Q: What is the target, and what is the binder?

A: The target is a cupin domain-containing protein, possibly just one domain of it, and the binder is a 126-residue nanobody. All structures and binding outcomes here are computed, not measured.

Q: Here are the starting sequences, each numbered sequentially along its chain.

Target: MSAGIYVLPPGATDNQSPHKEDEIYYVVRGKSKMRLGREERSISQGDVIFVEKNLEHRFFDIAEELVLLVVFAPAESG

Binder: DVQLVESGGGLVQAGGSLRLSCAASGFTFSNYVMYWGRQAPGKGREWVSGISPSGSVTAYASSVKGRFTISRDNAKNTLYLQMNNLKPEDTALYYCVKNEDPYRLWLNDTSWFDYWGQGTQVTVSS

Predicted complex (target, then binder):
């Protein structure tokens, strides 16, 4: 397993590609929208989001600094 | 070219304090997550601390939390590590680290350390 903190300032472009690992995001603080495959939803502090491996996702419409704990299982390979 | 130049190391007695500095150039310092790492003689590299681009988020290895404080001055392109209550096990070469990913602060993991300074030696006597 690997872990990190993803910190996106207002107006940031999230350029991540789909990962080969399952992911959990926890929203430490901030607000944005999130695309999960073809779905869009709003996210805010306290939300837990599971992202299946190989599912395209990105954060967008970042209104205030977005701070996310991210955990990959197994360890993120790039 | 990315350059990271550490300073502020030295010999100090256990319980003492040091402040390390890292002068950064060759990139837009304020856009990047930055780290301190260390390497004790005969050991592998150890993740010590990381800080978000604005300084709003900091993270520490459990062995240094409460004793070390990472900070940055984006106007001076300088990263800092305030080390208090130093212990002999803190003896190491300390280096400043930059990752290619500007926004992701990896925790307790040196696999993503893309650029390293030359290091500054910290020696803590008992």
């Amino acid at each position: 397993m690997s872990a990190g903190i993803y910190v996106l300032p207002p107006g940031a472009t999230d350029n991540q590609s789909p990962h080969k690992e399952d992911e959990i995001y926890y929203v430490v603080r901030g607000k944005s929208k999130m695309r999960l495959g073809r779905e869009e939803r709003s996210i805010s502090q306290g939300d837990v989001i599971f992202v299946e491996k190989n599912l395209e996702h990105r954060f967008f419409d970042i209104a205030e600094e977005l701070v996310l704990l991210v955990v990959f299982a197994p360890a993120e390979s790039g | 070219d990315v350059q990271l130049v550490e300073s502020g190391g030295g010999l100090v007695q256990a319980g003492g304090s040091l402040r390390l500095s890292c002068a950064a150039s060759g990139f837009t310092f304020s856009n990047y997550v930055m780290y301190w790492g260390r390497q004790a003689p005969g050991k592998g590299r150890e993740w010590v601390s990381g800080i978000s681009p604005s300084g709003s988020v900091t993270a520490y290895a459990s062995s240094v939390k409460g004793r070390f404080t990472i900070s940055r001055d984006n106007a001076k392109n300088t990263l800092y590590l305030q080390m208090n209550n130093l212990k002999p096990e803190d003896t190491a070469l300390y280096y400043c680290v930059k990752n290619e990913d500007p926004y992701r602060l990896w925790l307790n993991d040196t696999s993503w350390f893309d650029y390293w300074g030359q290091g500054t030696q910290v020696t803590v006597s008992s």

Where is the site?

A: It centres on the target's N-terminal strand. The binder's CDR3 pairs with it, backbone to backbone, through Tyr103, Leu105 and Leu107, while CDR2 lies near the target's Val7, Arg29, Glu65 and Val67. Each variant is compared with the parent sequence, the best design so far.

Q: Could S52Y+S56Y cost the binder some of its grip?

A: Yes, the predicted grip loosens. In the parent's CDR2, Ser52 rests against the target's Val7, and Ser56 hydrogen-bonds to its Arg29 and Glu65. The variant cannot be placed reliably, perhaps because the tyrosines are too bulky. The parent stays.

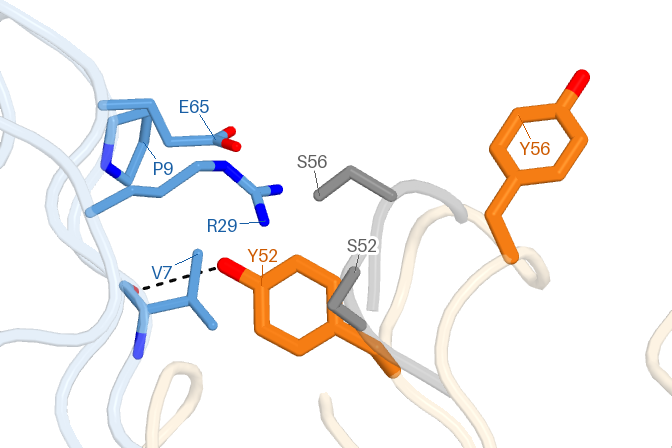
S52Y+S56Y near the target's Val7, Arg29 and Glu65, with old side chains gray, new ones orange and target residues blue, as in all the close-ups. The close-ups each come from a single predicted structure, whose polar contacts are dashed; the text counts only contacts that most of the models share.

Q: Is S56R+Y103L worse at binding than the parent sequence?

A: Yes, it is predicted to be worse, and is dropped. It replaces Ser56 and also Tyr103, whose ring lies against the target's Tyr6, Leu8, Pro9 and Ala12. No dependable binding arrangement emerges. An arginine might repel the target's Arg29, but either edit could be responsible.

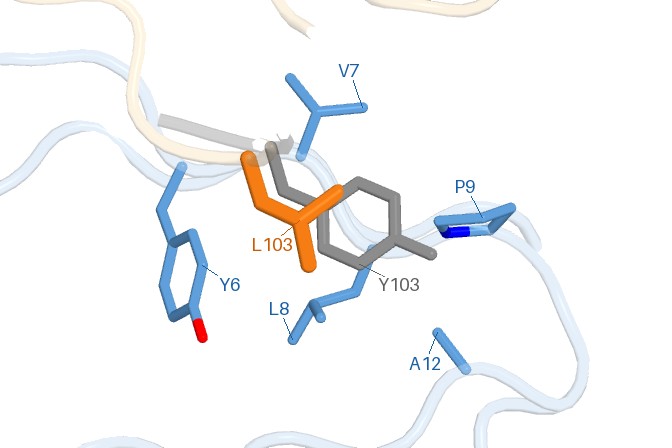
Y103L beside the target's Tyr6, Val7, Leu8, Pro9 and Ala12.

Q: Categorise Y103I+L105V: affinity-enhancing, affinity-reducing or affinity-neutral.

A: Affinity-reducing, by prediction, so the parent stays. The binder's Tyr103 and Leu105 pair with the backbone of the target's Val7 and Ile5. Branched residues generally suit strands, yet this variant's placement is too uncertain to reveal what changes.

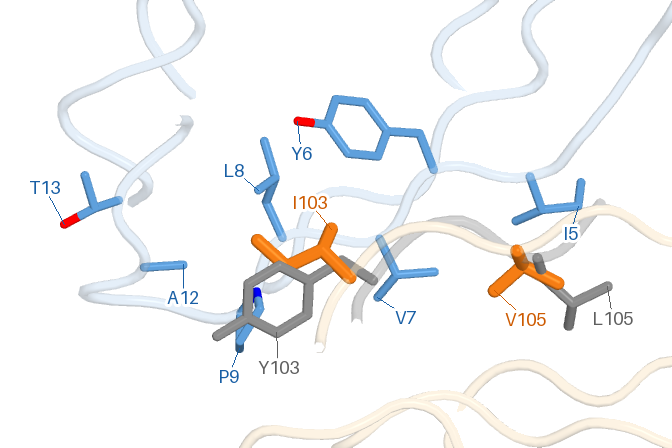
Y103I+L105V along the target's Ile5 to Pro9.

Q: Does P53Q+S111R bind the target more tightly than the parent sequence?

A: Yes, it is predicted to, and it becomes the parent. Neither old residue holds a steady contact. In CDR2, Gln53 now hydrogen-bonds to the backbone of the target's Val7 and touches Val7 and Pro9. In CDR3, Arg111 bonds to the backbone of the target's Glu76, and Arg104 gains a salt bridge to that glutamate. Longer polar side chains plausibly reach unused partners, though the credit cannot be divided.

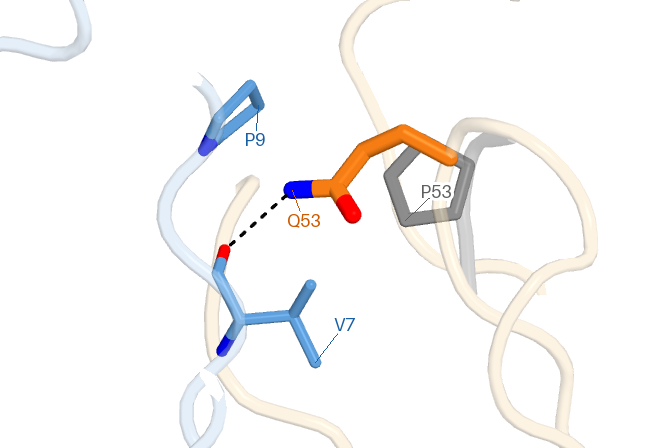
P53Q beside the target's Val7 and Pro9.

Q: What's the effect of Y103R on binding?

A: Neutral, as modelled, so the parent stays. Arg103 gives up the target's Pro9 and Ala12 but keeps Tyr6, Leu8 and the bonds to the backbones of Val7 and Thr13. The binder's Arg104 trades its salt bridge for a bond to the target's Gln16. The ring at 103 appears dispensable.

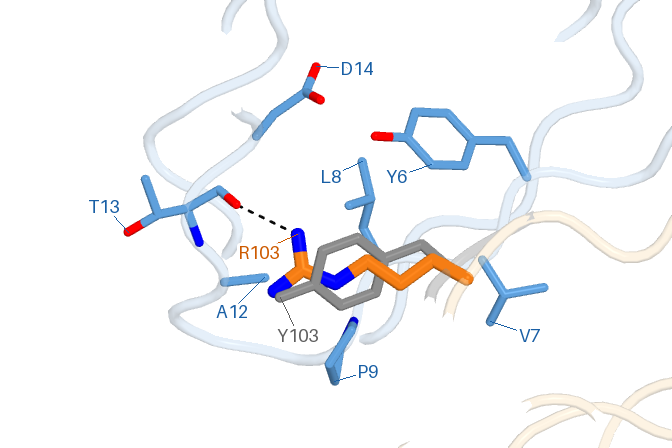
Y103R among the target's Tyr6 to Pro9 and Ala12 to Asp14.

Q: Could R111H cost the binder some of its grip?

A: No, the predicted grip stays as before, and Arg111 is kept. The shorter histidine loses the bond to the backbone of the target's Glu76, while the binder's Trp106 regains a contact with the target's Ala3. The lost bond seems minor or easily offset.

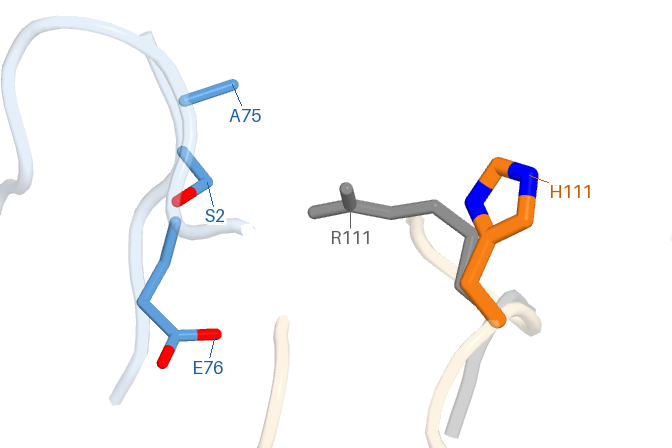
R111H near the target's Ser2, Ala75 and Glu76.

Q: Is N108F+D114K worse at binding than the parent sequence?

A: No, it is predicted to be better, and both edits carry forward. Neither CDR3 position touches the target steadily, before or after. The binder's Arg104 gains a hydrogen bond to the target's Gln16, but that also appears in the two preceding neutral variants. The contacts leave this gain unexplained.

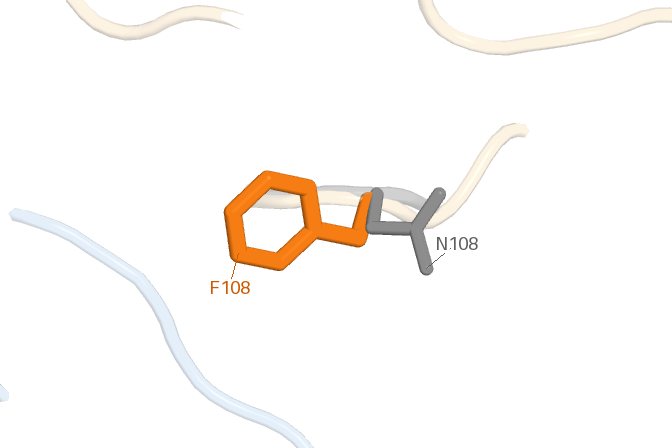
N108F, with no target residue close enough to draw.

Q: Categorise R104F: affinity-enhancing, affinity-reducing or affinity-neutral.

A: Affinity-enhancing, in the prediction, and it joins the parent sequence. The binder's Arg104 touches the target's Tyr6 and hydrogen-bonds to Gln16 and His19. Phenylalanine gives up those bonds and nestles against Gly4, Tyr6, Val70 and Phe72. This largely nonpolar patch probably suits a hydrophobic side chain better than a charged one.

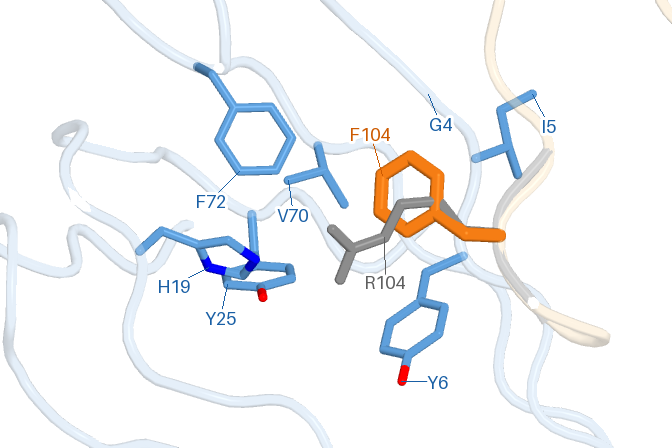
R104F among the target's Gly4, Tyr6, His19, Val70 and Phe72.

Q: Does S54A bind more tightly than the parent sequence?

A: No, predicted binding is essentially unchanged, and Ser54 stays. Without the hydroxyl, this CDR2 residue loses its hydrogen bond to the target's Glu65 and only grazes it. The backbone bond from the binder's Ser56 to the target's Arg29 also goes. Such bonds may gain little over bonding to water.

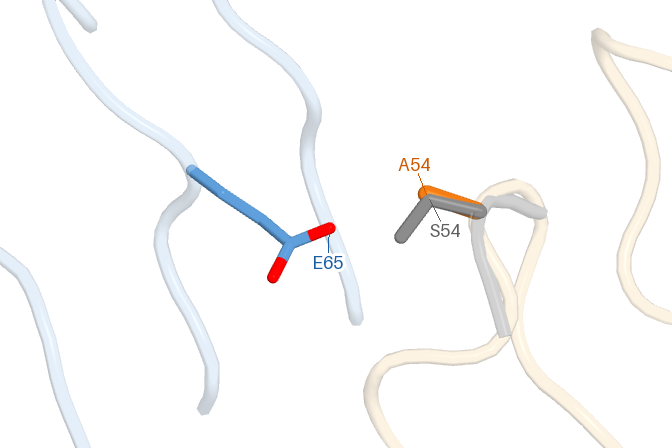
S54A beside the target's Glu65.

Q: What's the effect of E100D+F104L?

A: Positive, as predicted, and both edits are kept. CDR3 position 100 has no steady target contact either way. Leu104 keeps the target's Gly4 and Tyr6 but no longer reaches Val70 or Phe72. Meanwhile the binder's Trp106 and Trp112 pick up the target's Ala3 and Ser2. A smaller hydrophobic residue may let the loop settle differently, though Asp100 could also contribute.

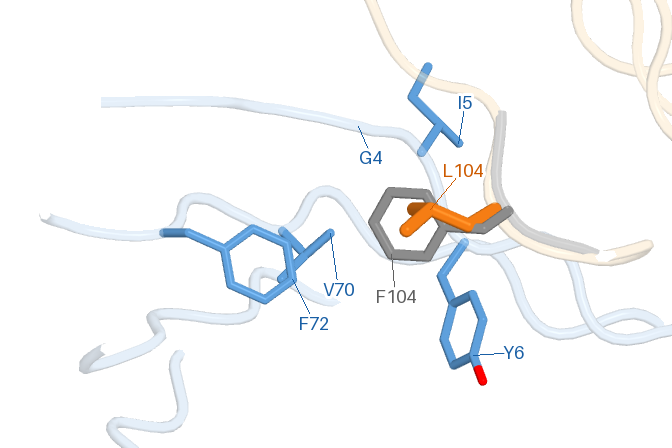
F104L near the target's Gly4, Tyr6, Val70 and Phe72.

Q: Could L105F+W106Y cost the binder some of its grip?

A: Yes, the predicted grip loosens sharply, and the parent stays. Phe105 keeps leucine's backbone pairing and packing with the target's Ile5. But where Trp106 spans the target's Ala3, Phe72 and Glu76, tyrosine merely brushes Ala3 and Gly4. Losing the broad indole ring is a plausible cause, though Phe105 may cost something too.

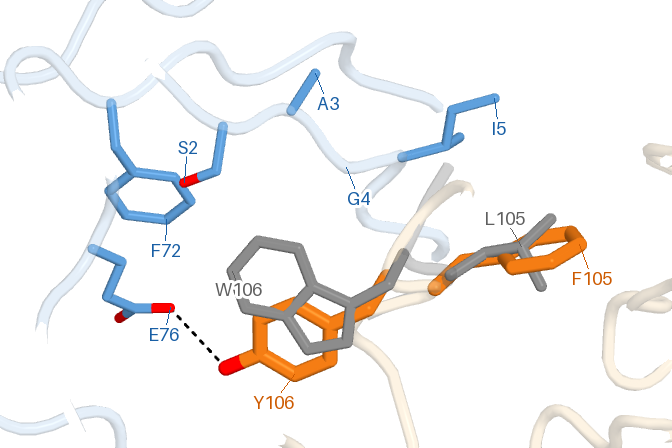
L105F+W106Y near the target's Ala3, Ile5, Phe72 and Glu76.

Q: Is W112Y worse at binding than the parent sequence?

A: No, it is modelled as better, and becomes the parent. Like tryptophan, Tyr112 lies against the target's Ser2 and Glu76 and bonds to the Glu76 backbone. It adds a hydrogen bond to Ser2, and the binder's Arg111 now bonds to the backbone of the target's Met1. A ring bearing a hydroxyl seems well matched to this polar spot.

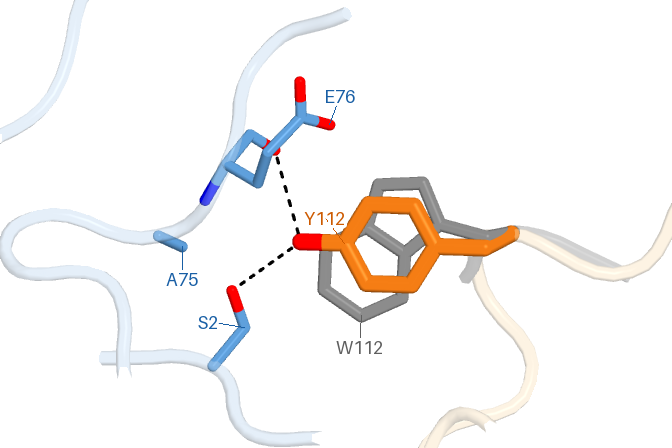
W112Y beside the target's Ser2, Ala75 and Glu76.

Q: Categorise Y103F+Y112D: affinity-enhancing, affinity-reducing or affinity-neutral.

A: Strongly affinity-reducing, by prediction, so it is dropped. Phe103 preserves the tyrosine's contacts. Asp112, however, loses hold of the target's Ser2 and Glu76, and Arg111 releases the target's Met1. That points toward position 112, where aspartate is short and might be repelled by Glu76.

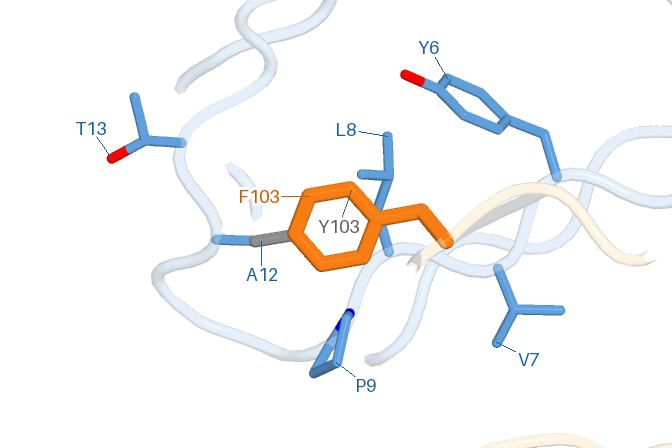
Y103F beside the target's Tyr6, Leu8, Pro9 and Ala12.

Q: Does Y103N bind more tightly than the parent sequence?

A: No, computed binding is essentially unchanged, and Tyr103 stays. Asparagine falls short of the target's Pro9 and Ala12 but retains Tyr6, Leu8 and the backbone pairing with Val7. As with arginine, those retained contacts appear to be enough.

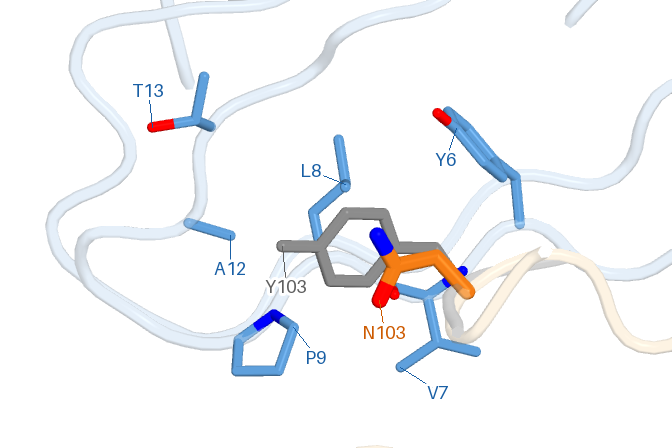
Y103N beside the target's Tyr6 to Pro9.

Q: What's the effect of Q53M+V57I?

A: Negative, in the prediction, so the parent stays. Met53 still touches the target's Pro9 but loses Val7, including the bond glutamine makes to its backbone. Ile57, also in CDR2, adds the target's Ile5 and Val7 to its contact with Val67. The extra packing may not repay the lost bond, or isoleucine may itself fit poorly.

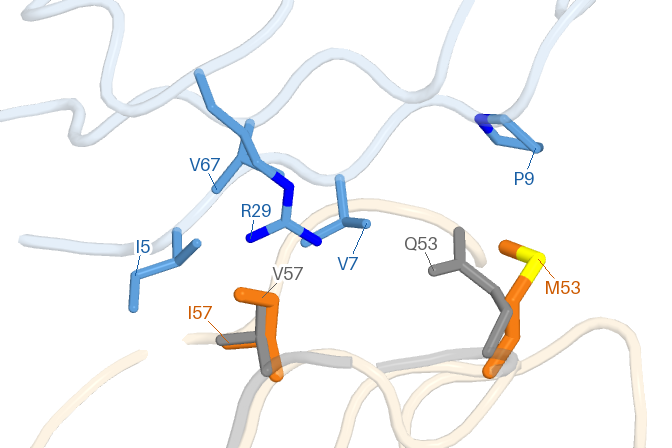
Q53M+V57I near the target's Ile5, Val7, Pro9 and Val67.

Q: Could S52V+L105F cost the binder some of its grip?

A: Yes, the modelled grip loosens greatly, and neither edit is kept. Val52 still meets the target's Val7, and Phe105 its Ile5. The binder's Gln53 slips off the target's Pro9 while Ser54 regains its bond to Glu65, which hardly explains such a drop. Both variants containing L105F fare much worse, making it suspect, but it never appears alone.

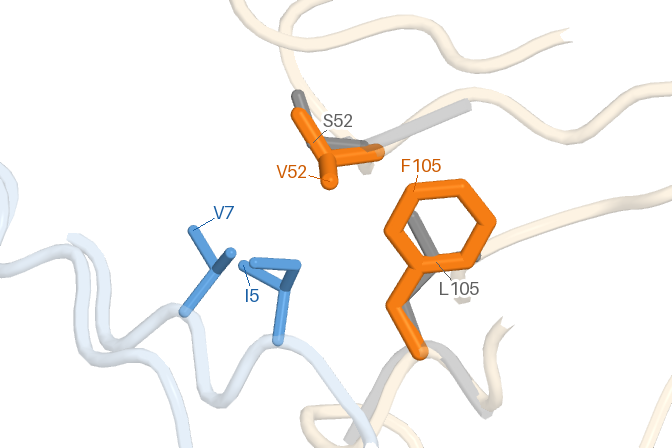
S52V+L105F beside the target's Ile5 and Val7.

Q: Is Y32W+Y112G worse at binding than the parent sequence?

A: Yes, it is predicted to be far worse, and is dropped. Position 32, in CDR1, makes no steady target contact with either ring. Gly112 loses the target's Ser2 and Glu76, and Arg111 again releases the target's Met1. Removing the side chain at 112, which may also slacken the loop, is the likelier cause.

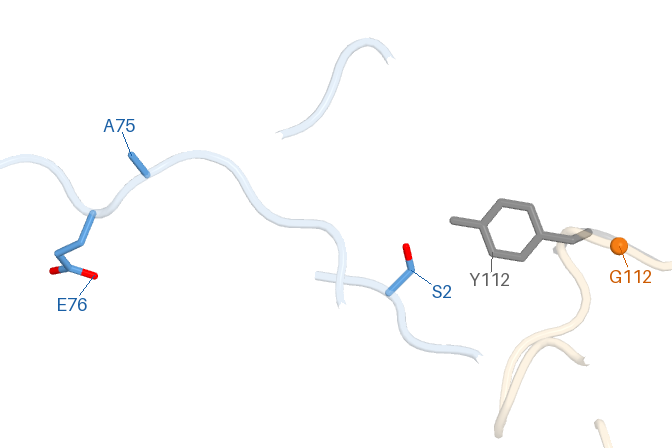
Y112G near the target's Ser2, Ala75 and Glu76.

Q: Categorise Y103V+Y112T: affinity-enhancing, affinity-reducing or affinity-neutral.

A: Affinity-reducing, by a large predicted margin, so the parent stays. Val103 keeps the same contacts as the tolerated asparagine. Thr112 has no steady contact, and the binder's Trp106 and Arg111 lose the target's Glu76 and Met1, respectively. A hydroxyl without the ring's reach seems insufficient at 112.

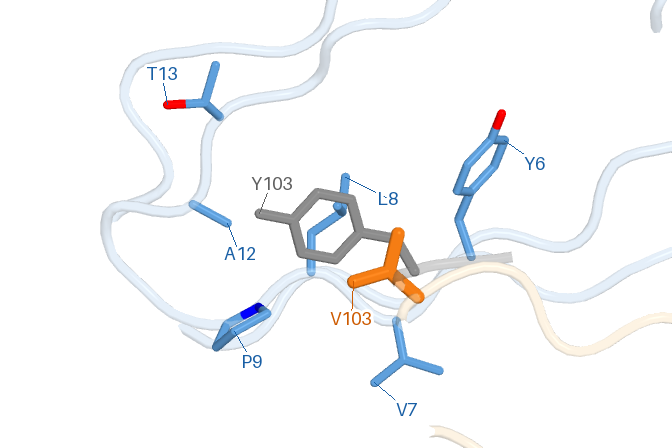
Y103V beside the target's Tyr6 to Pro9.

Q: Does Y103M bind more tightly than the parent sequence?

A: No, predicted binding is about the same, and Tyr103 stays. Methionine covers the target's Tyr6, Leu8 and Pro9 and keeps the pairing with Val7. It misses Ala12, and the binder's Gln53 loses the target's Pro9, apparently at little cost.

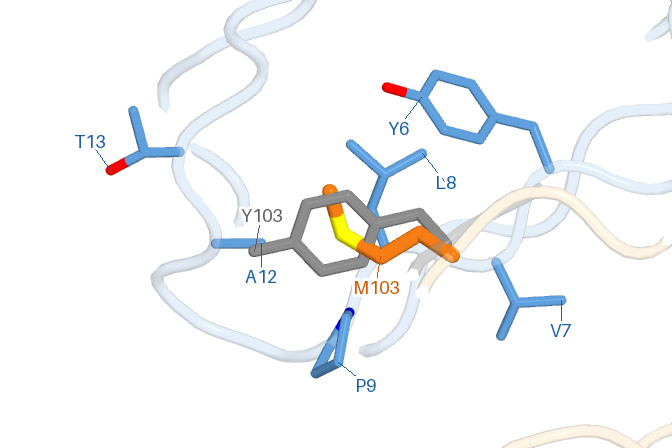
Y103M beside the target's Tyr6, Leu8, Pro9 and Ala12.

Q: Which design is best overall?

A: The one carrying P53Q+E100D+R104L+N108F+S111R+W112Y+D114K. It is predicted to bind far better than the starting design, with a confidently modelled interface.

Final binder: DVQLVESGGGLVQAGGSLRLSCAASGFTFSNYVMYWGRQAPGKGREWVSGISQSGSVTAYASSVKGRFTISRDNAKNTLYLQMNNLKPEDTALYYCVKNDDPYLLWLFDTRYFKYWGQGTQVTVSS

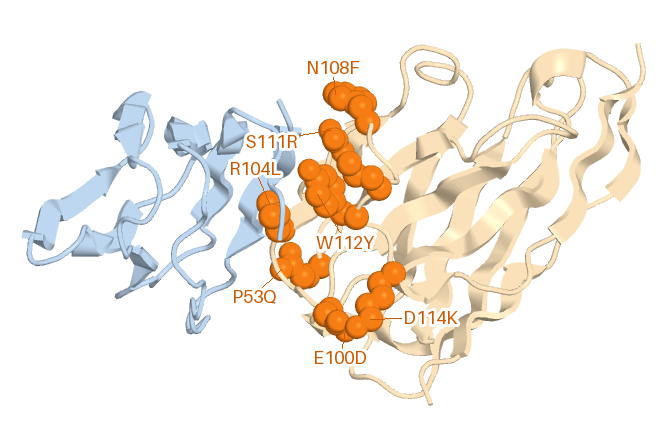
The whole final complex, with the target pale blue, the binder pale orange and side chains that differ from the start as orange spheres.

Q: What does this target want from a binder?

A: The predictions favor a CDR3 whose positions 103, 105 and 107 pair with the backbone of the target's Val7, Ile5 and Ala3. The side chain at 103 can vary, since arginine, asparagine and methionine each match tyrosine. Position 104 prefers a hydrophobic residue against the target's Gly4 and Tyr6. Position 112 favors an aromatic ring, ideally tyrosine, at the target's Ser2 and Glu76.

The best design also keeps Leu105, Trp106 against the target's Ala3, Phe72 and Glu76, and Gln53 bonded to the backbone of the target's Val7. Small residues remain at 52 and 56, while Ser54 and Arg111 appear replaceable.

Arginine at 104 is less favored than phenylalanine. On evidence from paired edits only, the predictions also argue against small residues at 112, phenylalanine at 105, tyrosine at 106, Q53M+V57I, and bulkier side chains at 52 and 56.